A valine in a β-strand of the target offers a binder two things at once: a backbone available for hydrogen bonding and a nonpolar side chain. The target is the probable mitochondrial tetraacyldisaccharide 4'-kinase (LPXK) of Arabidopsis thaliana, and the binder is a 124-residue nanobody.

Target sequence: IASSLYGVALQIRRSLYRYSLLQKHRLPVPVISVGNLSWGGNGKTPMVEYISQFLVDSGLTPLILTRGYAGGDEVKMLERHLRGGPVKIGVGANRAATAALFLDKYGCVDSSSLRSFFDLHERAQVWTISEKIGCIILDDGMQHWSLSRDLEIVMLNGLNPWGNGHLMPHGPLREPLLALERADVAVVHHVDLITKQSLRDIENMIQGFKKSIPIFYSKMVPKYLFDVKNARSHVALEALRCASVLCVSAIGSADAFVKSIEMTGAHYVDRLDFSDHHLFEAEDVETMSRRAKGLEHKSNCKPIIVVTEKDYDRDPEILKCLDSYTVLVLCSELQITPILETDVDSFNYTLMKALAAKFYVSS

Starting nanobody: QVQLVESGGGVVQPGRSLRLSCAASGFTFSSYAMGWYRQAPGKQRELVASISSGGSTINYADSVKGRFTISRDNSKNTMYLQMNSLKPEDTAVYYCARVQVYETSGKYTIFDYWGQGTQVTVSS

Modelled complex:
Amino acid sequence: IASSLYGVALQIRRSLYRYSLLQKHRLPVPVISVGNLSWGGNGKTPMVEYISQFLVDSGLTPLILTRGYAGGDEVKMLERHLRGGPVKIGVGANRAATAALFLDKYGCVDSSSLRSFFDLHERAQVWTISEKIGCIILDDGMQHWSLSRDLEIVMLNGLNPWGNGHLMPHGPLREPLLALERADVAVVHHVDLITKQSLRDIENMIQGFKKSIPIFYSKMVPKYLFDVKNARSHVALEALRCASVLCVSAIGSADAFVKSIEMTGAHYVDRLDFSDHHLFEAEDVETMSRRAKGLEHKSNCKPIIVVTEKDYDRDPEILKCLDSYTVLVLCSELQITPILETDVDSFNYTLMKALAAKFYVSS
Amino acid sequence: QVQLVESGGGVVQPGRSLRLSCAASGFTFSSYAMGWYRQAPGKQRELVASISSGGSTINYADSVKGRFTISRDNSKNTMYLQMNSLKPEDTAVYYCARVQVYETSGKYTIFDYWGQGTQVTVSS
């Protein structure tokens, strides 16, 4: 019943925008939305980071807009990763108001300068980085209809793209699958963890709602670990080879995390899964210690406890209470791979082409 | 209508403690970061502490680090400031404020609503 009421509310909102009873705000810089149709493990935050770094490397200053819900753990991770660079991360409940305040504070790159940027990028010439905001990225922006966007990217969890097929709260869907018609690009995440048949089934479903939509693919690539007691430490992945590992997580895609650890060559892998966004407490630390001691007896070696970046950033201090064990944080990066053969098109080229269209299309 | 009501102020001796509360109404409290400001007579308002909507990001002014603790209970729509080891320099009117927008770097924060304030006086 609650899912049906939610569905009706979504239809009312859609009708209000369709009949122009609610207004969309237009912003003076390109706007990229990164969103999803369902909760959990779809690679949204890593994609926001990827696009941000691509824009910086291209000479534009991005502003990421986020609401900071659910304890702000993804905001903390983004800030930790992007610290020291030019990326601005704005947090506020009203995305349009947040955008306006940041554009007023920092200025925005004007349209003639942005046109020059796109001309120089096409010619492979160096662009001088502007301190003014050149692009806005809406973190989790698909359900935020009050801002016009120039590119709608929809992330899908390849391991569980549709959930049970039901809207919240009965299922994990935030919108009906028909909402894929609004997407300009779809990205299937965790493609390295699914079969070719599953990928084809997902592609067919997406194309059933929008035939010509470009579909790209992504995966998380483990890079290194760090010790919770020394966040500046750098531990090679090889430290897990032939080790006994206890995977602890409170994320939406725990299966993907565990599979990543198994692929490192660990000898024994055990797991302790908490619900997504669970905030660890002292009782949980005792549970982790007890589970690790059990694994120690089975494997006859002292296990390494491995957690995700999200769990670390959520509360770095509580994990330090595990004095008896080494606790490492797995650091991974998103990689984009084109699987559909479309000559030379790439995700980065598709981003730039779509953004450039804002400044070369006459009204 | 947004309403922020501070309480818990008073007169205390140096070295003692006070706990301030801010009761919030008229908005979805769990969606907003919050902060405490103070203003001593003849001085500008000073940001004392701020806390993100979920409680995971906290900032303190250098003058209060280690002595003050900000917290929130989203189920009760209330923010708190635990003030320990109070000094005469802490004497001020303390204001609860709602963050409209902030930058994660800490370089930019805008507040849109303020309470009426509660007096804290630290004197021997």

Numbering is sequential along each chain and follows no antibody scheme. Initially, CDR3 residues Tyr102 and Thr104 pair backbone to backbone with that valine, target Val91, and with target Ile89. Binder Gln100, Val101, Glu103, Tyr108 and Ile110 cover a helical target patch of Thr98, Leu101, Phe102, Lys105 and Tyr106. All structures and effects described here come from computation, not from experiment.

## Candidate 1

Thr104→Ile, Thr109→Glu and Ile110→Val are together computed to be about neutral, and the starting sequence remains the working design. Ile104 keeps the backbone bond to target Ile89 and adds contact with target Val75. Val110 still meets target Leu101, while position 109 has no steady partner.

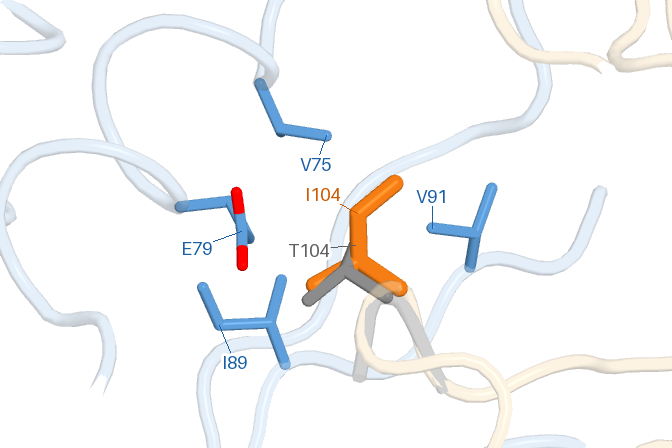
Thr104→Ile near target Val75, Glu79, Ile89 and Val91, with the old side chain gray, the new one orange and target residues blue. Each close-up shows one of several predicted models, with close polar atoms joined by dashes; some don't hold up in repeat predictions, and the text doesn't count them.

## Candidate 2

With Gln100→Tyr, Glu103→Leu, Thr104→Tyr and Tyr108→Asn, the nanobody is predicted to bind far worse. It cannot be placed reliably, so its contacts are unknown. The mutations remove side chains that hydrogen-bond to target Tyr106 and the target Leu101 backbone, a plausible cost, but none can be blamed individually.

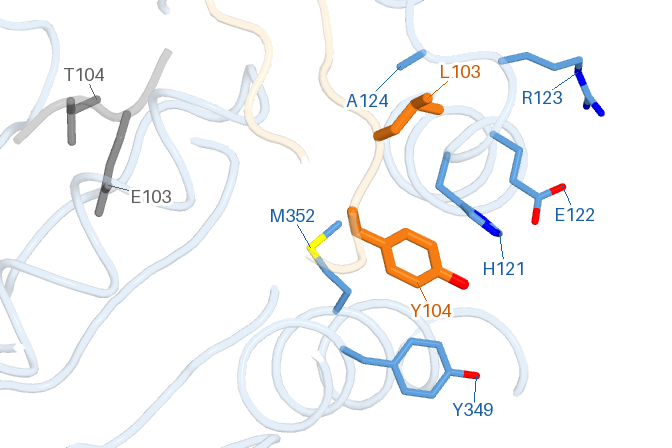
Thr104→Tyr and Glu103→Leu, with the old binder overlaid on the new pose, near target His121, Arg123, Tyr349 and Met352.

## Candidate 3

Ser50→Val, Thr109→Glu and Ile110→Val are computed to be probably unfavorable. Val110 retains target Leu101, but the binder shifts and its Ser56 loses a hydrogen bond to the target Gly71 backbone. Comparison with candidate 1 casts suspicion on Val50, although position 50 makes no lasting target contact.

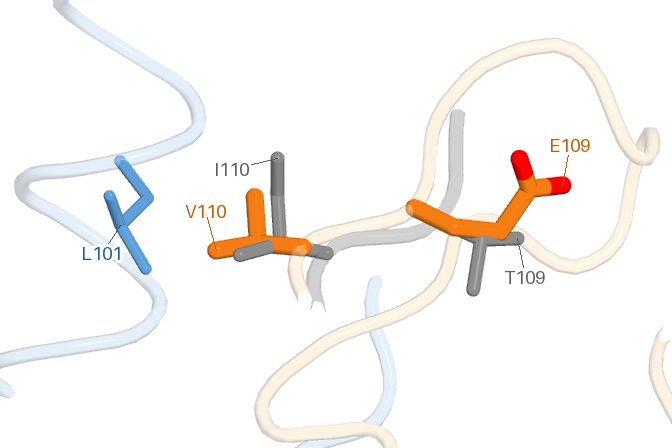
Ile110→Val and Thr109→Glu, shown with target Leu101.

## Candidate 4

Ser31→Trp, Gly54→Tyr, Val101→Tyr, Thr104→His and Tyr108→Ile are expected to hurt greatly. No dependable arrangement emerges. Binder Val101 and Tyr108 ordinarily lie against target Leu101 and Phe102, so enlarging one and shrinking the other may spoil that fit, though the remaining mutations could contribute.

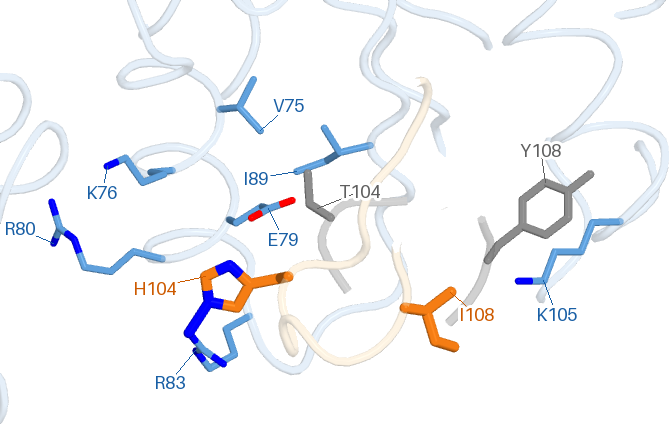
Thr104→His and Tyr108→Ile near target Val75, Glu79, Ile89 and Lys105.

## Candidate 5

The candidate carrying Ser31→Asp, Ser56→Asp, Thr57→Tyr, Thr109→Glu and Ile110→Val is predicted to bind better and becomes the working design. Whereas Ser31 only grazes target Ala93, Asp31 forms a salt bridge with target Arg67. Asp56 trades the serine's hydrogen bonds for packing against target Lys76, and Tyr57 brushes target Val75, Lys76 and Glu79. Contacts at 109 and 110 are unchanged. Placing acids near basic target residues may explain the gain, but no mutation is isolated.

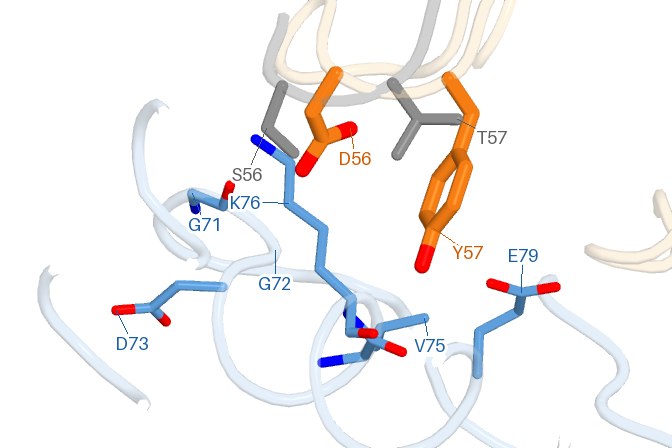
Ser56→Asp and Thr57→Tyr near target Gly71, Val75, Lys76 and Glu79.

## Candidate 6

Tyr57→Thr with Val99→Phe is computed to be unfavorable. Threonine keeps only a glancing contact with target Lys76, and position 99 engages the target in neither form. Either shorter reach at 57 or crowding within the binder at 99 could be responsible.

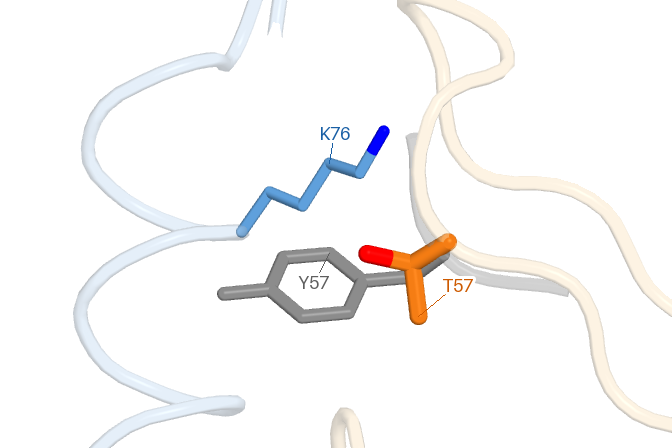
Tyr57→Thr beside target Lys76, with the old binder overlaid on the new pose.

## Candidate 7

Combining Tyr102→Trp, Gly106→Thr and Lys107→Gly gives a nanobody predicted to bind far worse. Trp102 preserves the contacts with target Val91, and binder Glu103 gains a salt bridge to target Lys105. However, binder Tyr108 loses its hydrogen bond and packing with target Leu101, and binder Asp56 stops packing against target Lys76. Moving a flexible glycine may reshape CDR3.

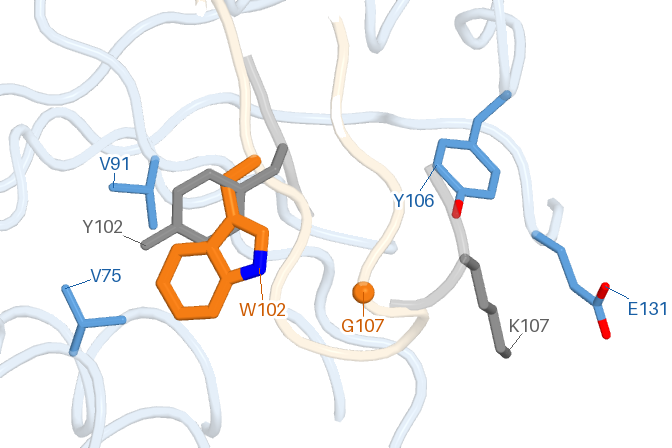
Tyr102→Trp and Lys107→Gly with target Val75, Val91, Tyr106 and Glu131.

## Candidate 8

Ser53→Tyr is expected to hurt slightly. The ring rests against target Gly68, which the serine scarcely reaches. The added contact brings no benefit, perhaps because this target loop suits a small polar neighbor.

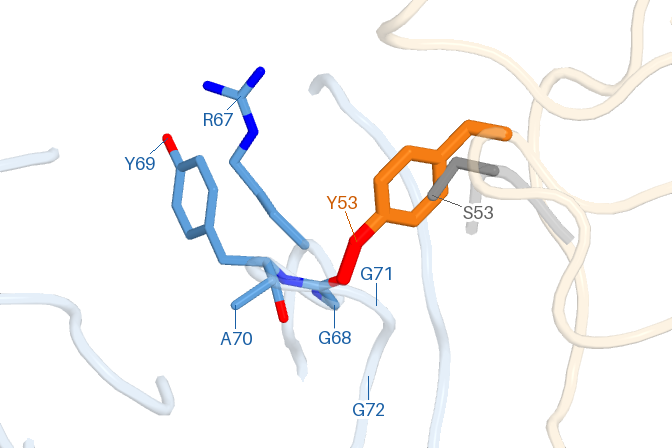
Ser53→Tyr beside the target segment from Arg67 to Gly72.

## Candidate 9

Ala33→Trp is computed to be unfavorable. Alanine has no steady target partner, whereas tryptophan hydrogen-bonds to the target Gly68 backbone and lies against target Val91. These gains do not explain the result.

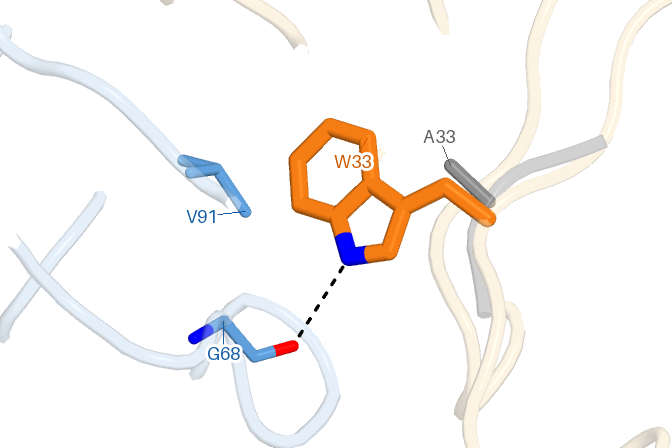
Ala33→Trp with target Gly68 and Val91.

## Candidate 10

Ser52→Tyr leaves predicted binding about the same and is not retained. Neither side chain holds a target contact. Elsewhere, packing lapses between binder Asp56 and target Lys76, and between binder Gln100 and target Leu101, without evident cost.

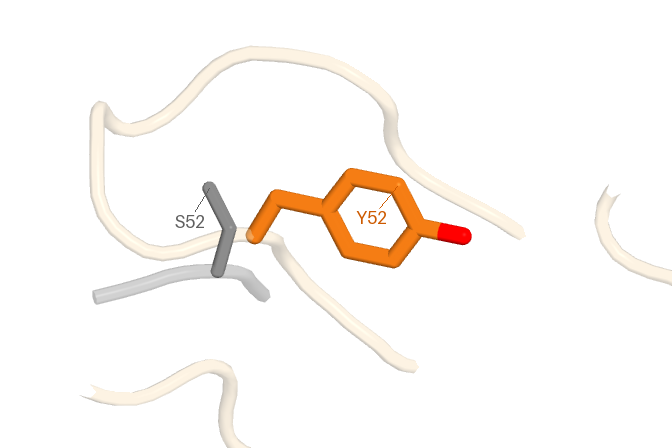
Ser52→Tyr, with no target residue near enough to draw.

## Candidate 11

Ser30→Arg, Ser50→Leu, Tyr102→Trp and Glu109→Arg are together expected to help, and all enter the working design. Only position 102 steadily contacts the target, keeping its backbone bond and packing with target Val91. Binder Asp56 exchanges packing for a backbone hydrogen bond to target Lys76, while binder Val110 loses target Leu101. The contacts leave the gain unexplained, but tolerance of Trp102 here suggests that the trouble in candidate 7 lies at binder positions 106 and 107.

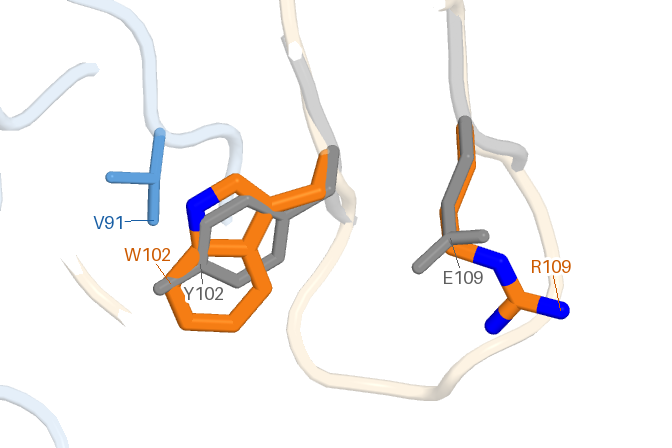
Tyr102→Trp and Glu109→Arg, shown with target Val91.

## Candidate 12

Gly35→Ser, Leu50→Phe, Tyr57→Trp and Gln100→Lys are computed to be favorable and are carried forward. Where Tyr57 merely skims target Lys76, Trp57 settles against target Val75, Lys76 and Glu79. Its broader ring plausibly covers the valine and the aliphatic parts of the charged residues, although its contribution is not isolated. Lys100 keeps contact with target Leu101, and binder Val110 regains it. Positions 35 and 50 remain without steady target partners.

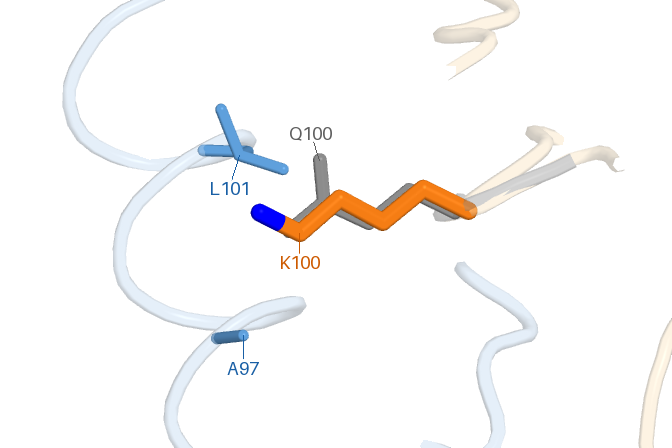
Gln100→Lys beside target Ala97 and Leu101.

## Candidate 13

The Ser53→Phe variant is predicted to bind worse. In the working design, Ser53 now hydrogen-bonds to the target Gly68 backbone and contacts target Tyr69. Phenylalanine packs against both and against target Val91, but cannot make that bond, and binder Tyr32 loses target Ala93. As in candidate 8, a ring seems a poor substitute for serine.

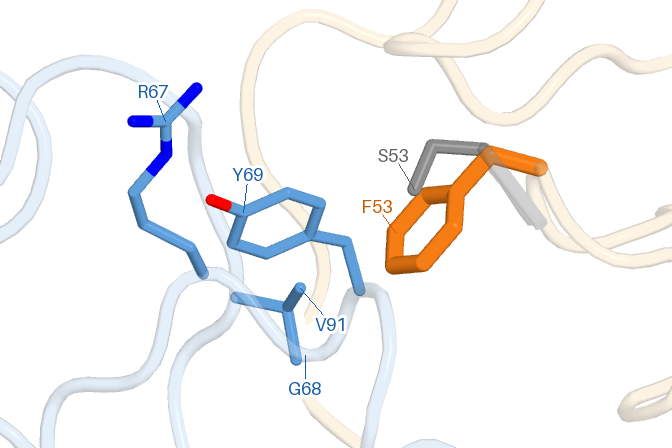
Ser53→Phe with target Arg67, Gly68, Tyr69 and Val91.

## Candidate 14

The reversions Arg30→Ser, Ser35→Gly and Phe50→Leu are expected to hurt. Only a faint contact between Arg30 and target Tyr69 disappears. At least one of these positions therefore seems to matter, possibly by supporting the binding loops.

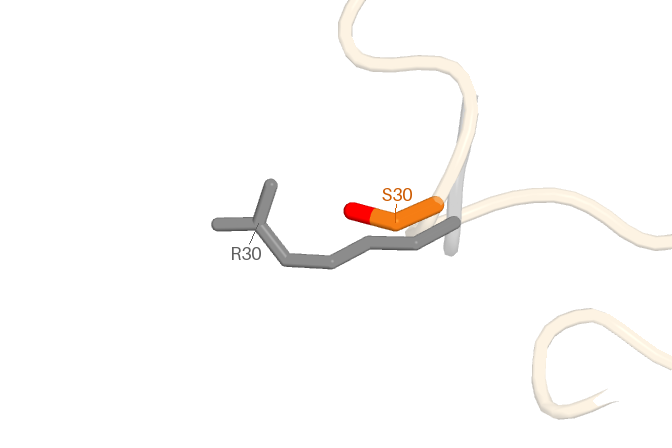
Arg30→Ser, with no target residue near enough to draw.

## Final design

Candidate 12 is the best overall and is predicted to bind far better than the starting nanobody.

Final sequence: QVQLVESGGGVVQPGRSLRLSCAASGFTFRDYAMSWYRQAPGKQRELVAFISSGGDWINYADSVKGRFTISRDNSKNTMYLQMNSLKPEDTAVYYCARVKVWETSGKYRVFDYWGQGTQVTVSS

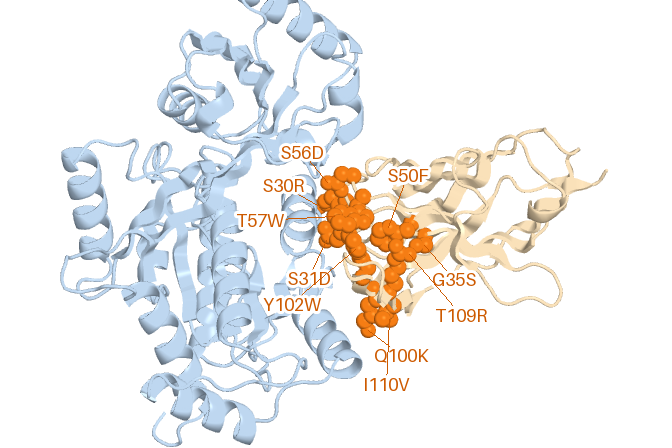
The final complex, with the target pale blue, the binder pale orange and side chains that differ from the start as orange spheres.

The predictions favor a CDR3 that pairs its backbone with target Val91 and Ile89, through an aromatic residue at 102 and a β-branched one at 104. Against the target helix, they favor compact Val101, hydrogen-bonding Glu103 and Tyr108, and aliphatic surface at 100 and 110. Outside CDR3, the preferred combination has Asp31 facing target Arg67, Asp56 bonding to the target Gly72 backbone and Lys76, Trp57 covering target Val75, Lys76 and Glu79, and small, polar Ser53 beside target Gly68. Arg30, Ser35 and Phe50 are best kept as a group.

The predictions disfavor bulky rings at binder positions 33 and 53, moving the CDR3 glycine, and replacing several helix-facing residues at once, though the last two warnings rest on combined mutations. Extra contact alone does not reliably improve predicted binding.